# Tuning a minibinder against a leucine-rich repeat protein from Acereae

A glutamate flanked by two leucines was the most distinctive residue of this site, placing a negative charge on a strand between hydrophobic neighbours. It belonged to the target, the disease resistance R13L4/SHOC-2-like LRR domain-containing protein from Acereae, of which the sequence below may be a single domain.

Target sequence: MSLTDLELSYNHFTDSIPPSIGSMRYLKALYLNNNNLSGSIPTEIGKLMSLTDLELSDNWFTGSVPPSIDNLCNLSILYLHRNNISSSIPVKIGNLMSLTDLELSYNHFTSSIPPPIGSMQ

Starting minibinder, 63 residues: MLSDEERREILRRRREEVAASGRAVLFIVQDGPDEDSFAVLEIVRDADGEPVRENPVILSPLP

Backbone model:
């Protein structure tokens, strides 16, 4: 009935995540790790209001973490490790009250992790 | 470079240690000073329930 999990890890998908991903409003888990995906993470990812798990590690993503990620109030796990992301960490990431695990290693982030109480400033 | 399994195990052990204390609310993992290490920033709650940053913990594989 409802597709809530997309388990597409460990494949050979190329190109970018299509913006149409944002239409999958009931998605709770998106596993795209270990593919050959590239380009920027689309801002439409922020439309996935039910998302709890977002695993994008081990790809060739570039650019920045889209600020729209701050809309994902149910997000618990965000794995971005082993990509080519090179921007600063969004300052509002600390506002994601459900987030318990944020993995950013093996990228090219240009700034330190925002202070945890920055979400209250 | 650590495998995904090695990373998960290192982080799993740290998470278990922190769970025994009952304080952590968010783990943020970034690169450590060595190629095979992580810097883990933990956000915990103080007595008033406010989030407080702890000092980063450096985690690495055992020698």

All structures and outcomes here came from computation, and none was confirmed by experiment. A script chose the substitutions, all on the binder, and each variant was built from and compared with the incumbent, the best design up to that point.

## Ala39Ser/Asp48Asn

Ala39Ser/Asp48Asn scored above the starting design and became the incumbent. The start had no reliable placement on the target, so there were no old contacts to compare. Ser39, in the binder's second strand, made no lasting contact, and Asn48, in a loop, only grazed target Met97. So little contact did not explain the gain.

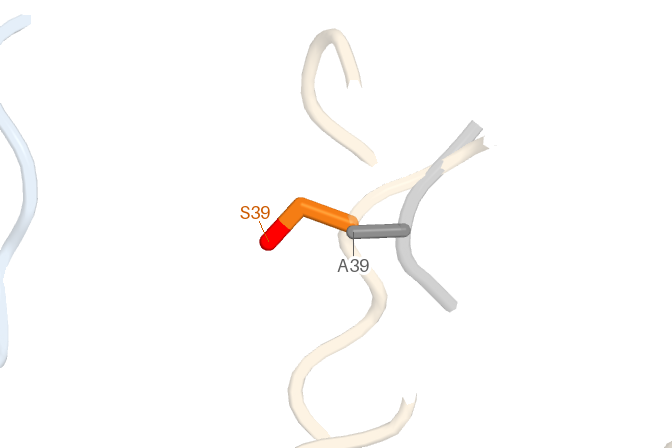
Ala39Ser, with no target residue near enough to draw; close-ups show old side chains in gray, new ones in orange and target residues in blue. Throughout, dashed lines are the polar contacts of just the one model drawn; a bond that most other predictions lack is treated as absent in the text.

## Asp31Leu

Asp31Leu brought a large predicted loss. In the binder's first strand, Asp31 had rested against target Ser105 and hydrogen-bonded to the backbone of target Tyr106. Leucine's side chain cannot form that bond, which may be why the variant had no dependable binding mode.

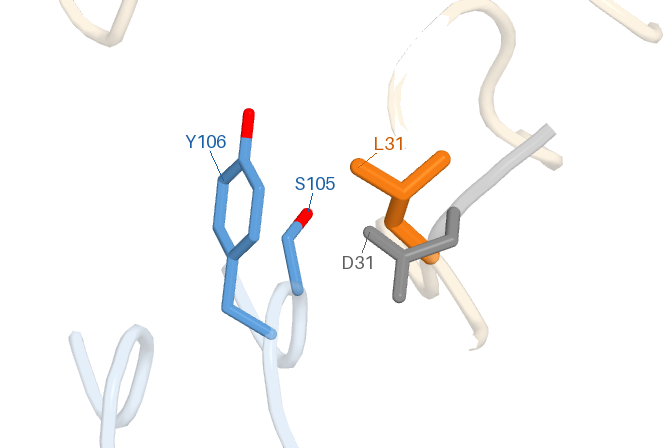
Asp31Leu beside target Ser105 and Tyr106.

## Phe27Gln/Arg45Leu

Phe27Gln/Arg45Leu scored about level with the incumbent, which stayed. In the first strand, Gln27 kept the main-chain hydrogen bonds that Phe27 had made to target Thr100 and Leu102. In the second, Leu45 gave up the arginine's bonds to the backbone of target Gly94, Leu96 and Leu99, and its contact with Met97.

The binder also shifted, bringing its Arg8 onto target Tyr79 with a hydrogen bond and its Phe38 against target Ser105. These additions may have offset the losses.

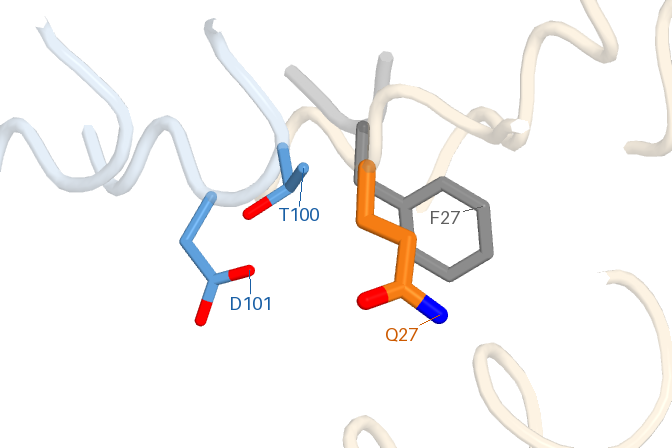
Phe27Gln with target Thr100 and Asp101.

## Val29Trp

With Val29Trp, the modelled interaction got weaker. Val29, in the first strand, had paired its backbone with target Leu102 and Leu104 while lying against Glu103, the glutamate between them. The variant could not be placed reliably, perhaps because the bulky indole hindered that close pairing.

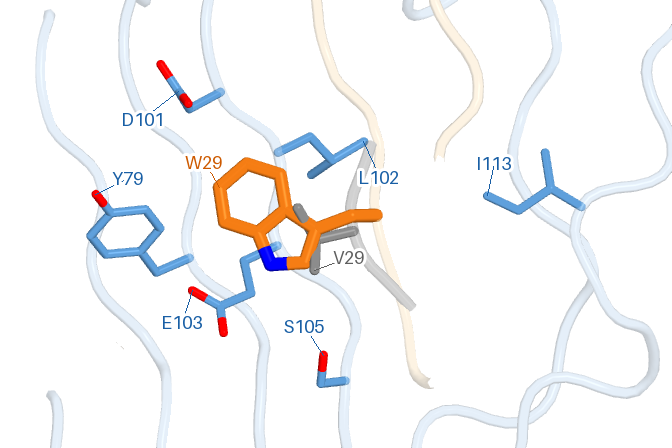
Val29Trp among target Tyr79, Leu102, Glu103 and Ser105.

## Val29Asp

Val29Asp was inferior by the score and likewise had no settled placement. Aspartate is close to valine in size, but it would put a negative charge beside target Glu103 and generally suits strands poorly. Together, the two substitutions suggested a preference for a compact, uncharged strand former.

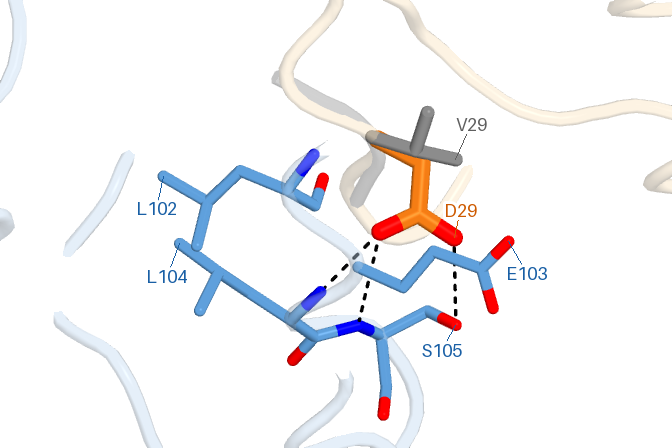
Val29Asp alongside target Leu102, Glu103, Leu104 and Ser105.

## Arg23Leu/Pro56Glu

Arg23Leu/Pro56Glu gave a predicted gain and was carried forward. Neither position 23, in a loop, nor position 56, in the third strand, touched the target consistently before or after. Elsewhere, binder Ile43 met target Pro116 and binder Glu54 met target Pro115 and Ile117, while binder Leu41 stopped packing against target Ile113. Removing a proline may have let the strand settle differently, but neither substitution was tried alone.

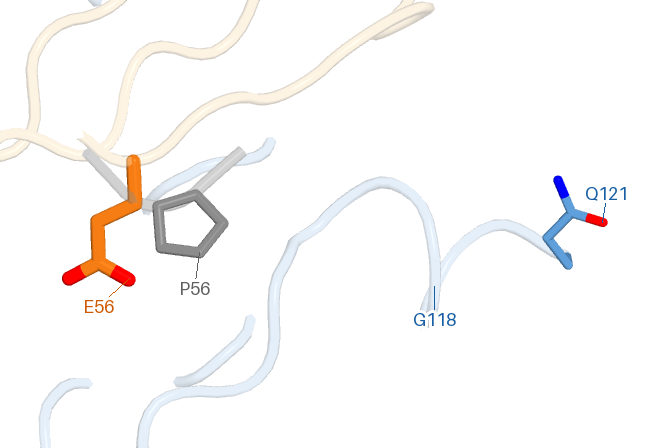
Pro56Glu with target Gly118 and Gln121.

## Leu26Trp/Asn48Glu

Leu26Trp/Asn48Glu scored far below the incumbent, with no credible complex. Leu26, in the first strand, had nestled against target Gly94, Leu99 and Thr100, whereas Asn48 had merely brushed target Met97. Crowding by tryptophan seemed the likelier cause, although the new loop charge could have contributed.

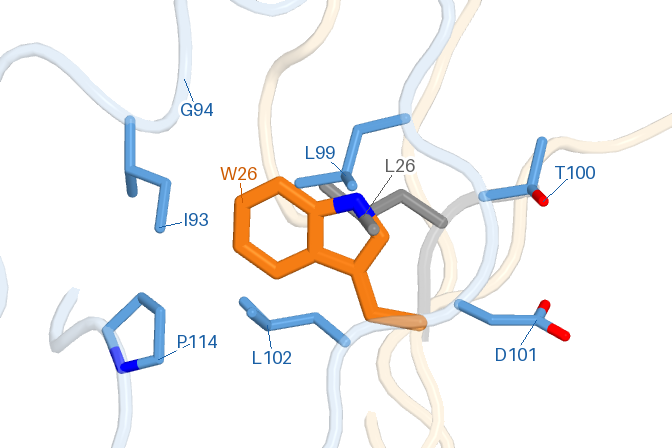
Leu26Trp amid target Gly94, Leu99, Thr100 and Leu102.

## Leu2Trp

Leu2Trp was superior by the score and became the incumbent. Neither side chain engaged the target steadily from this N-terminal loop, so the effect was presumably indirect. Binder Arg8 gained a salt bridge to target Glu103, and binder Phe38 settled against target Ser105 and Tyr106. Packing was lost between binder Ile43 and target Pro116, and between binder Glu54 and target Pro115.

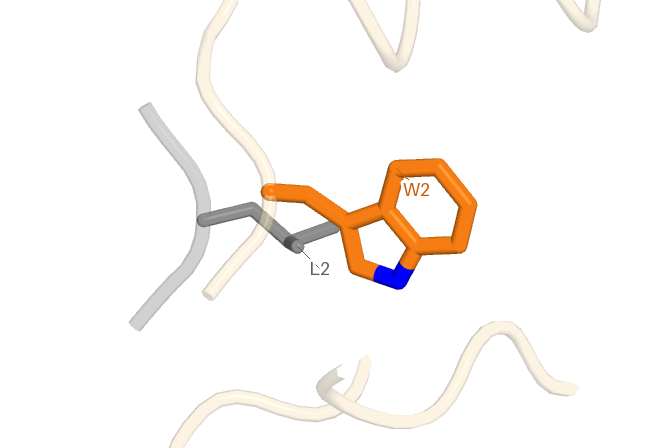
Leu2Trp in superimposed models, with no target residue close enough to draw.

## Asp4Ala/Leu41Phe

The modelled interaction got much weaker with Asp4Ala/Leu41Phe. From the binder's helix, Asp4 had formed a hydrogen bond to target His81 and a salt bridge to Arg82, despite lying near the target's acidic Asp58 and Glu103. Alanine kept none of this. In the second strand, Phe41 leaned on target Ile113, where Leu41 had skimmed target Pro114, and binder Val29 added a main-chain bond to target Ser105. The lost polar contacts may have outweighed these additions, though the substitutions were not separated.

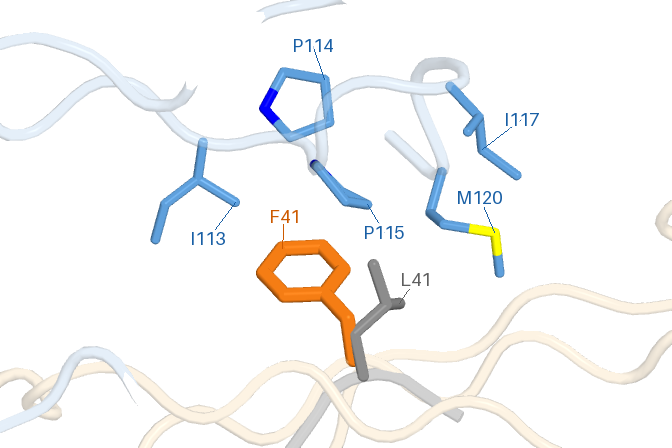
Leu41Phe near target Ile113, Pro114, Pro115 and Ile117.

## Ile10Val/Ser60Pro

Ile10Val/Ser60Pro scored above the incumbent and replaced it. The pair shortened a side chain in the helix and put a rigid proline in a loop. Neither position held a persistent target contact in either design, which left the gain unexplained.

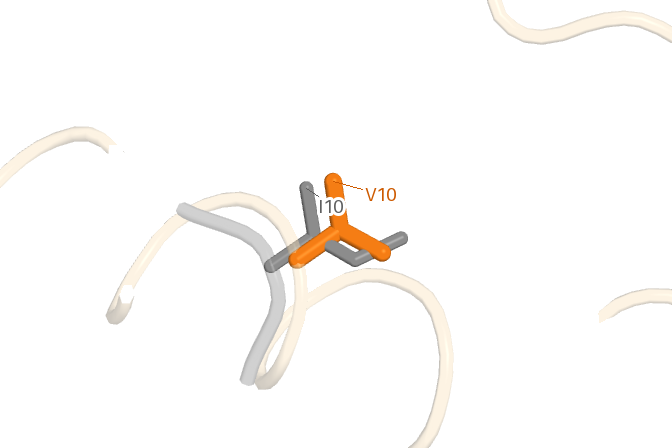
Ile10Val, with no target residue within drawing distance.

## Val25Thr

Val25Thr made the modelled interaction stronger and was kept. Threonine preserved valine's strand-friendly branched shape while adding a hydroxyl, and both residues only grazed target Thr100 from the first strand. The contact change elsewhere, binder Asp4 approaching the like charge of target Glu103, did not account for the improvement.

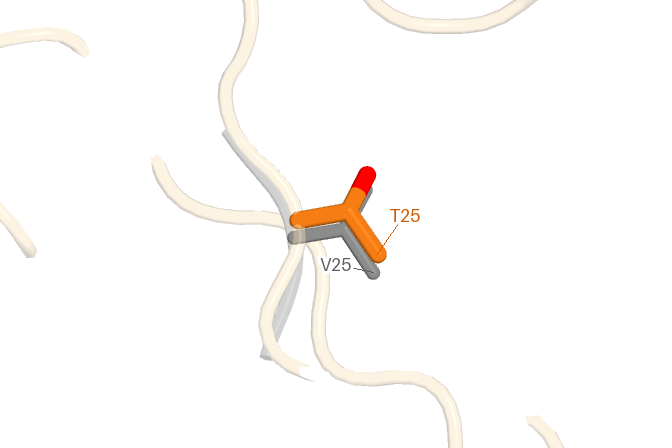
Val25Thr, with no target residue near enough to appear.

## Asp4Arg/Glu54Leu

A large predicted loss followed Asp4Arg/Glu54Leu, and no reliable placement remained. Arginine reversed the charge that had paired with target Arg82, plausibly turning attraction into repulsion. Glu54, in the third strand, had only lightly touched target Pro116, Ile117 and Gly118. Suspicion again fell on the loss of Asp4, but again a second substitution came with it.

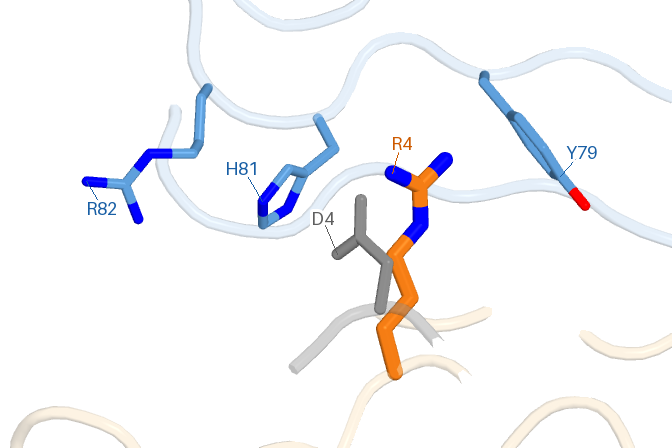
Asp4Arg beside target Tyr79, His81 and Arg82.

## Phe27Lys

Phe27Lys was far inferior by the score and yielded no convincing complex. Phe27 had bonded to target Thr100 and Leu102 through its main chain, which lysine could also offer, so those bonds alone did not explain the result. Since glutamine had been tolerated alongside Arg45Leu, the positive charge was a more plausible problem than the missing ring.

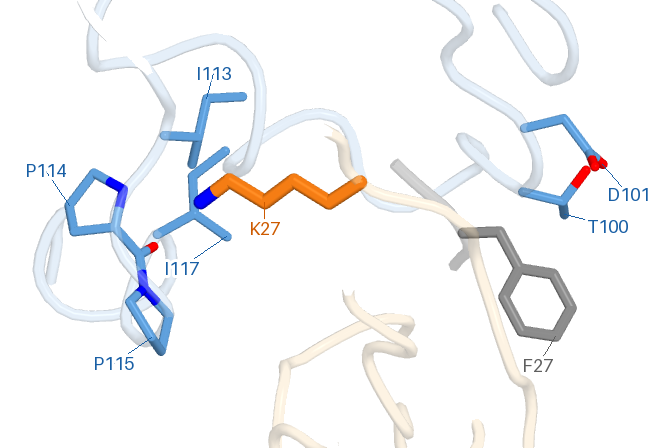
Phe27Lys in superimposed models, with target Thr100, Asp101, Ile113 and Pro114.

## Glu42Phe/Ile43Arg

Glu42Phe/Ile43Arg scored far below the incumbent. In the second strand, position 42 made no steady contact either way, while Arg43 lay against target Pro116 instead of Ile117, the isoleucine's partner. Binder Leu26 gained contact with target Asp101 and binder Asp4 moved away from target Glu103, but binder Arg8 lost its bonds to target Tyr79 and Glu103. Poorer hydrophobic packing and a loosened helix may both have mattered.

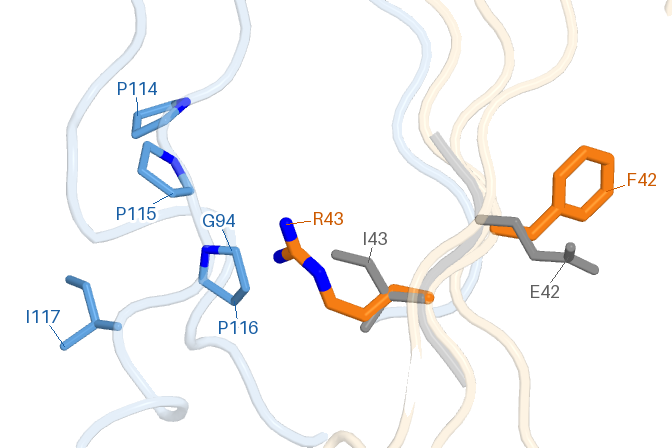
Glu42Phe/Ile43Arg with target Gly94, Pro114, Pro115, Pro116 and Ile117.

## Phe27Asn/Gln30Glu

Phe27Asn/Gln30Glu produced a predicted loss. Asn27 preserved the main-chain pairing with target Thr100 and Leu102. Further along the strand, Gln30 had fitted against target Ser112 and Ile113 and hydrogen-bonded to the latter's backbone, whereas Glu30 made only glancing contacts. Binder Arg15 also lost its bond to the backbone of target Thr100. Glutamate lacks glutamine's amide donor, a possible cause, although asparagine's weak strand preference could have shared the blame.

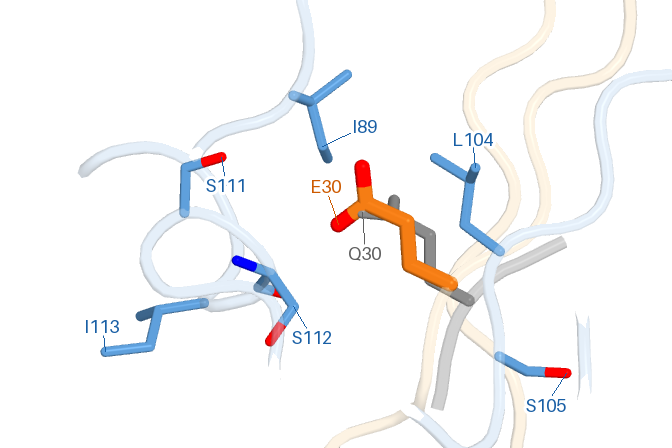
Gln30Glu among target Ile89, Leu104, Ser112 and Ile113.

## Arg15Glu/Ile28Pro

Arg15Glu/Ile28Pro left the modelled interaction much weaker, without a trustworthy placement. From the helix, Arg15 had bonded to the backbone of target Thr100 and formed a salt bridge with target Asp101, which glutamate would be expected to repel. Ile28 had sat against target Leu102 and Ile113, and proline, lacking a backbone NH, probably distorted the first strand. Either change might have sufficed.

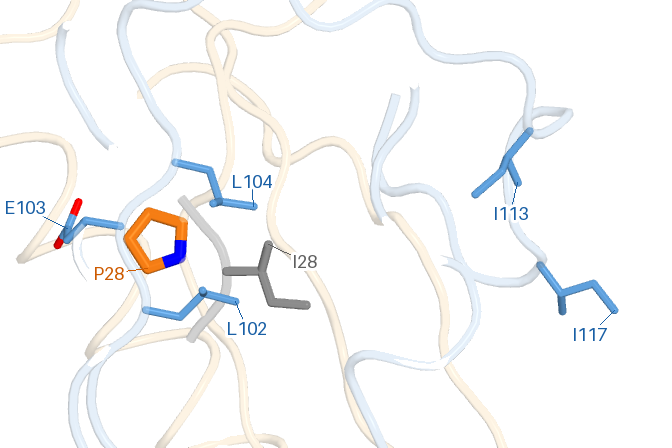
Ile28Pro near target Leu102, Glu103, Leu104 and Ile113.

## The final design

The best design was the incumbent established by Val25Thr, carrying Leu2Trp/Ile10Val/Arg23Leu/Val25Thr/Ala39Ser/Asp48Asn/Pro56Glu/Ser60Pro. It scored far above the start, and its interface was predicted with confidence.

Final sequence: MWSDEERREVLRRRREEVAASGLATLFIVQDGPDEDSFSVLEIVRDANGEPVRENEVILPPLP

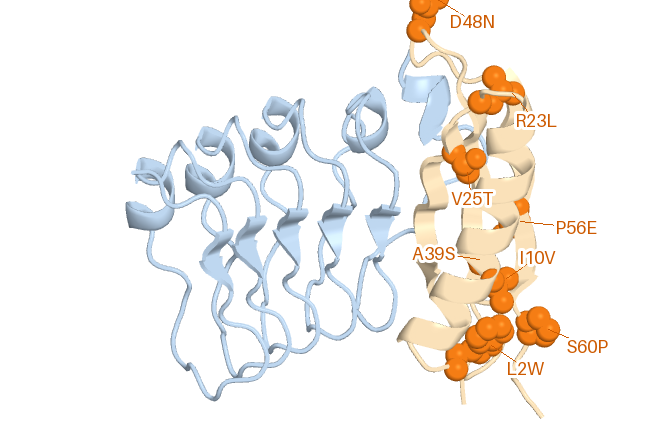
The whole final complex, with the target pale blue, the binder pale orange and side chains that differ from the start as orange spheres.

## What the target wanted from a binder

The predictions favored a binder strand paired with the backbone of target Thr100, Leu102 and Leu104 through binder positions 27 and 29. Phenylalanine suited 27, and compact valine suited 29. Around them, aliphatic Leu26 and Ile28 supplied hydrophobic packing, while polar Gln30 and Asp31 hydrogen-bonded to the target's backbone.

On the helix, the favored pattern was complementary charge: binder Asp4 against target Arg82, binder Arg7 and Arg8 against target Glu103, and binder Arg15 against target Asp101. The binder's second strand added hydrophobic contact through Phe38 and Ile43, plus a bond from Arg45 that appeared less essential.

The predictions disfavored bulk or negative charge at 29, lysine at 27 and leucine at 31. Paired substitutions argued, less firmly, against removing the acid at 4, reversing the charge at 15, enlarging 26, putting proline at 28, or charging 30 or 43. Every predicted gain came from positions with little or no target contact, so the favored course was to preserve the strand and its neighbouring salt bridges while varying the scaffold around them.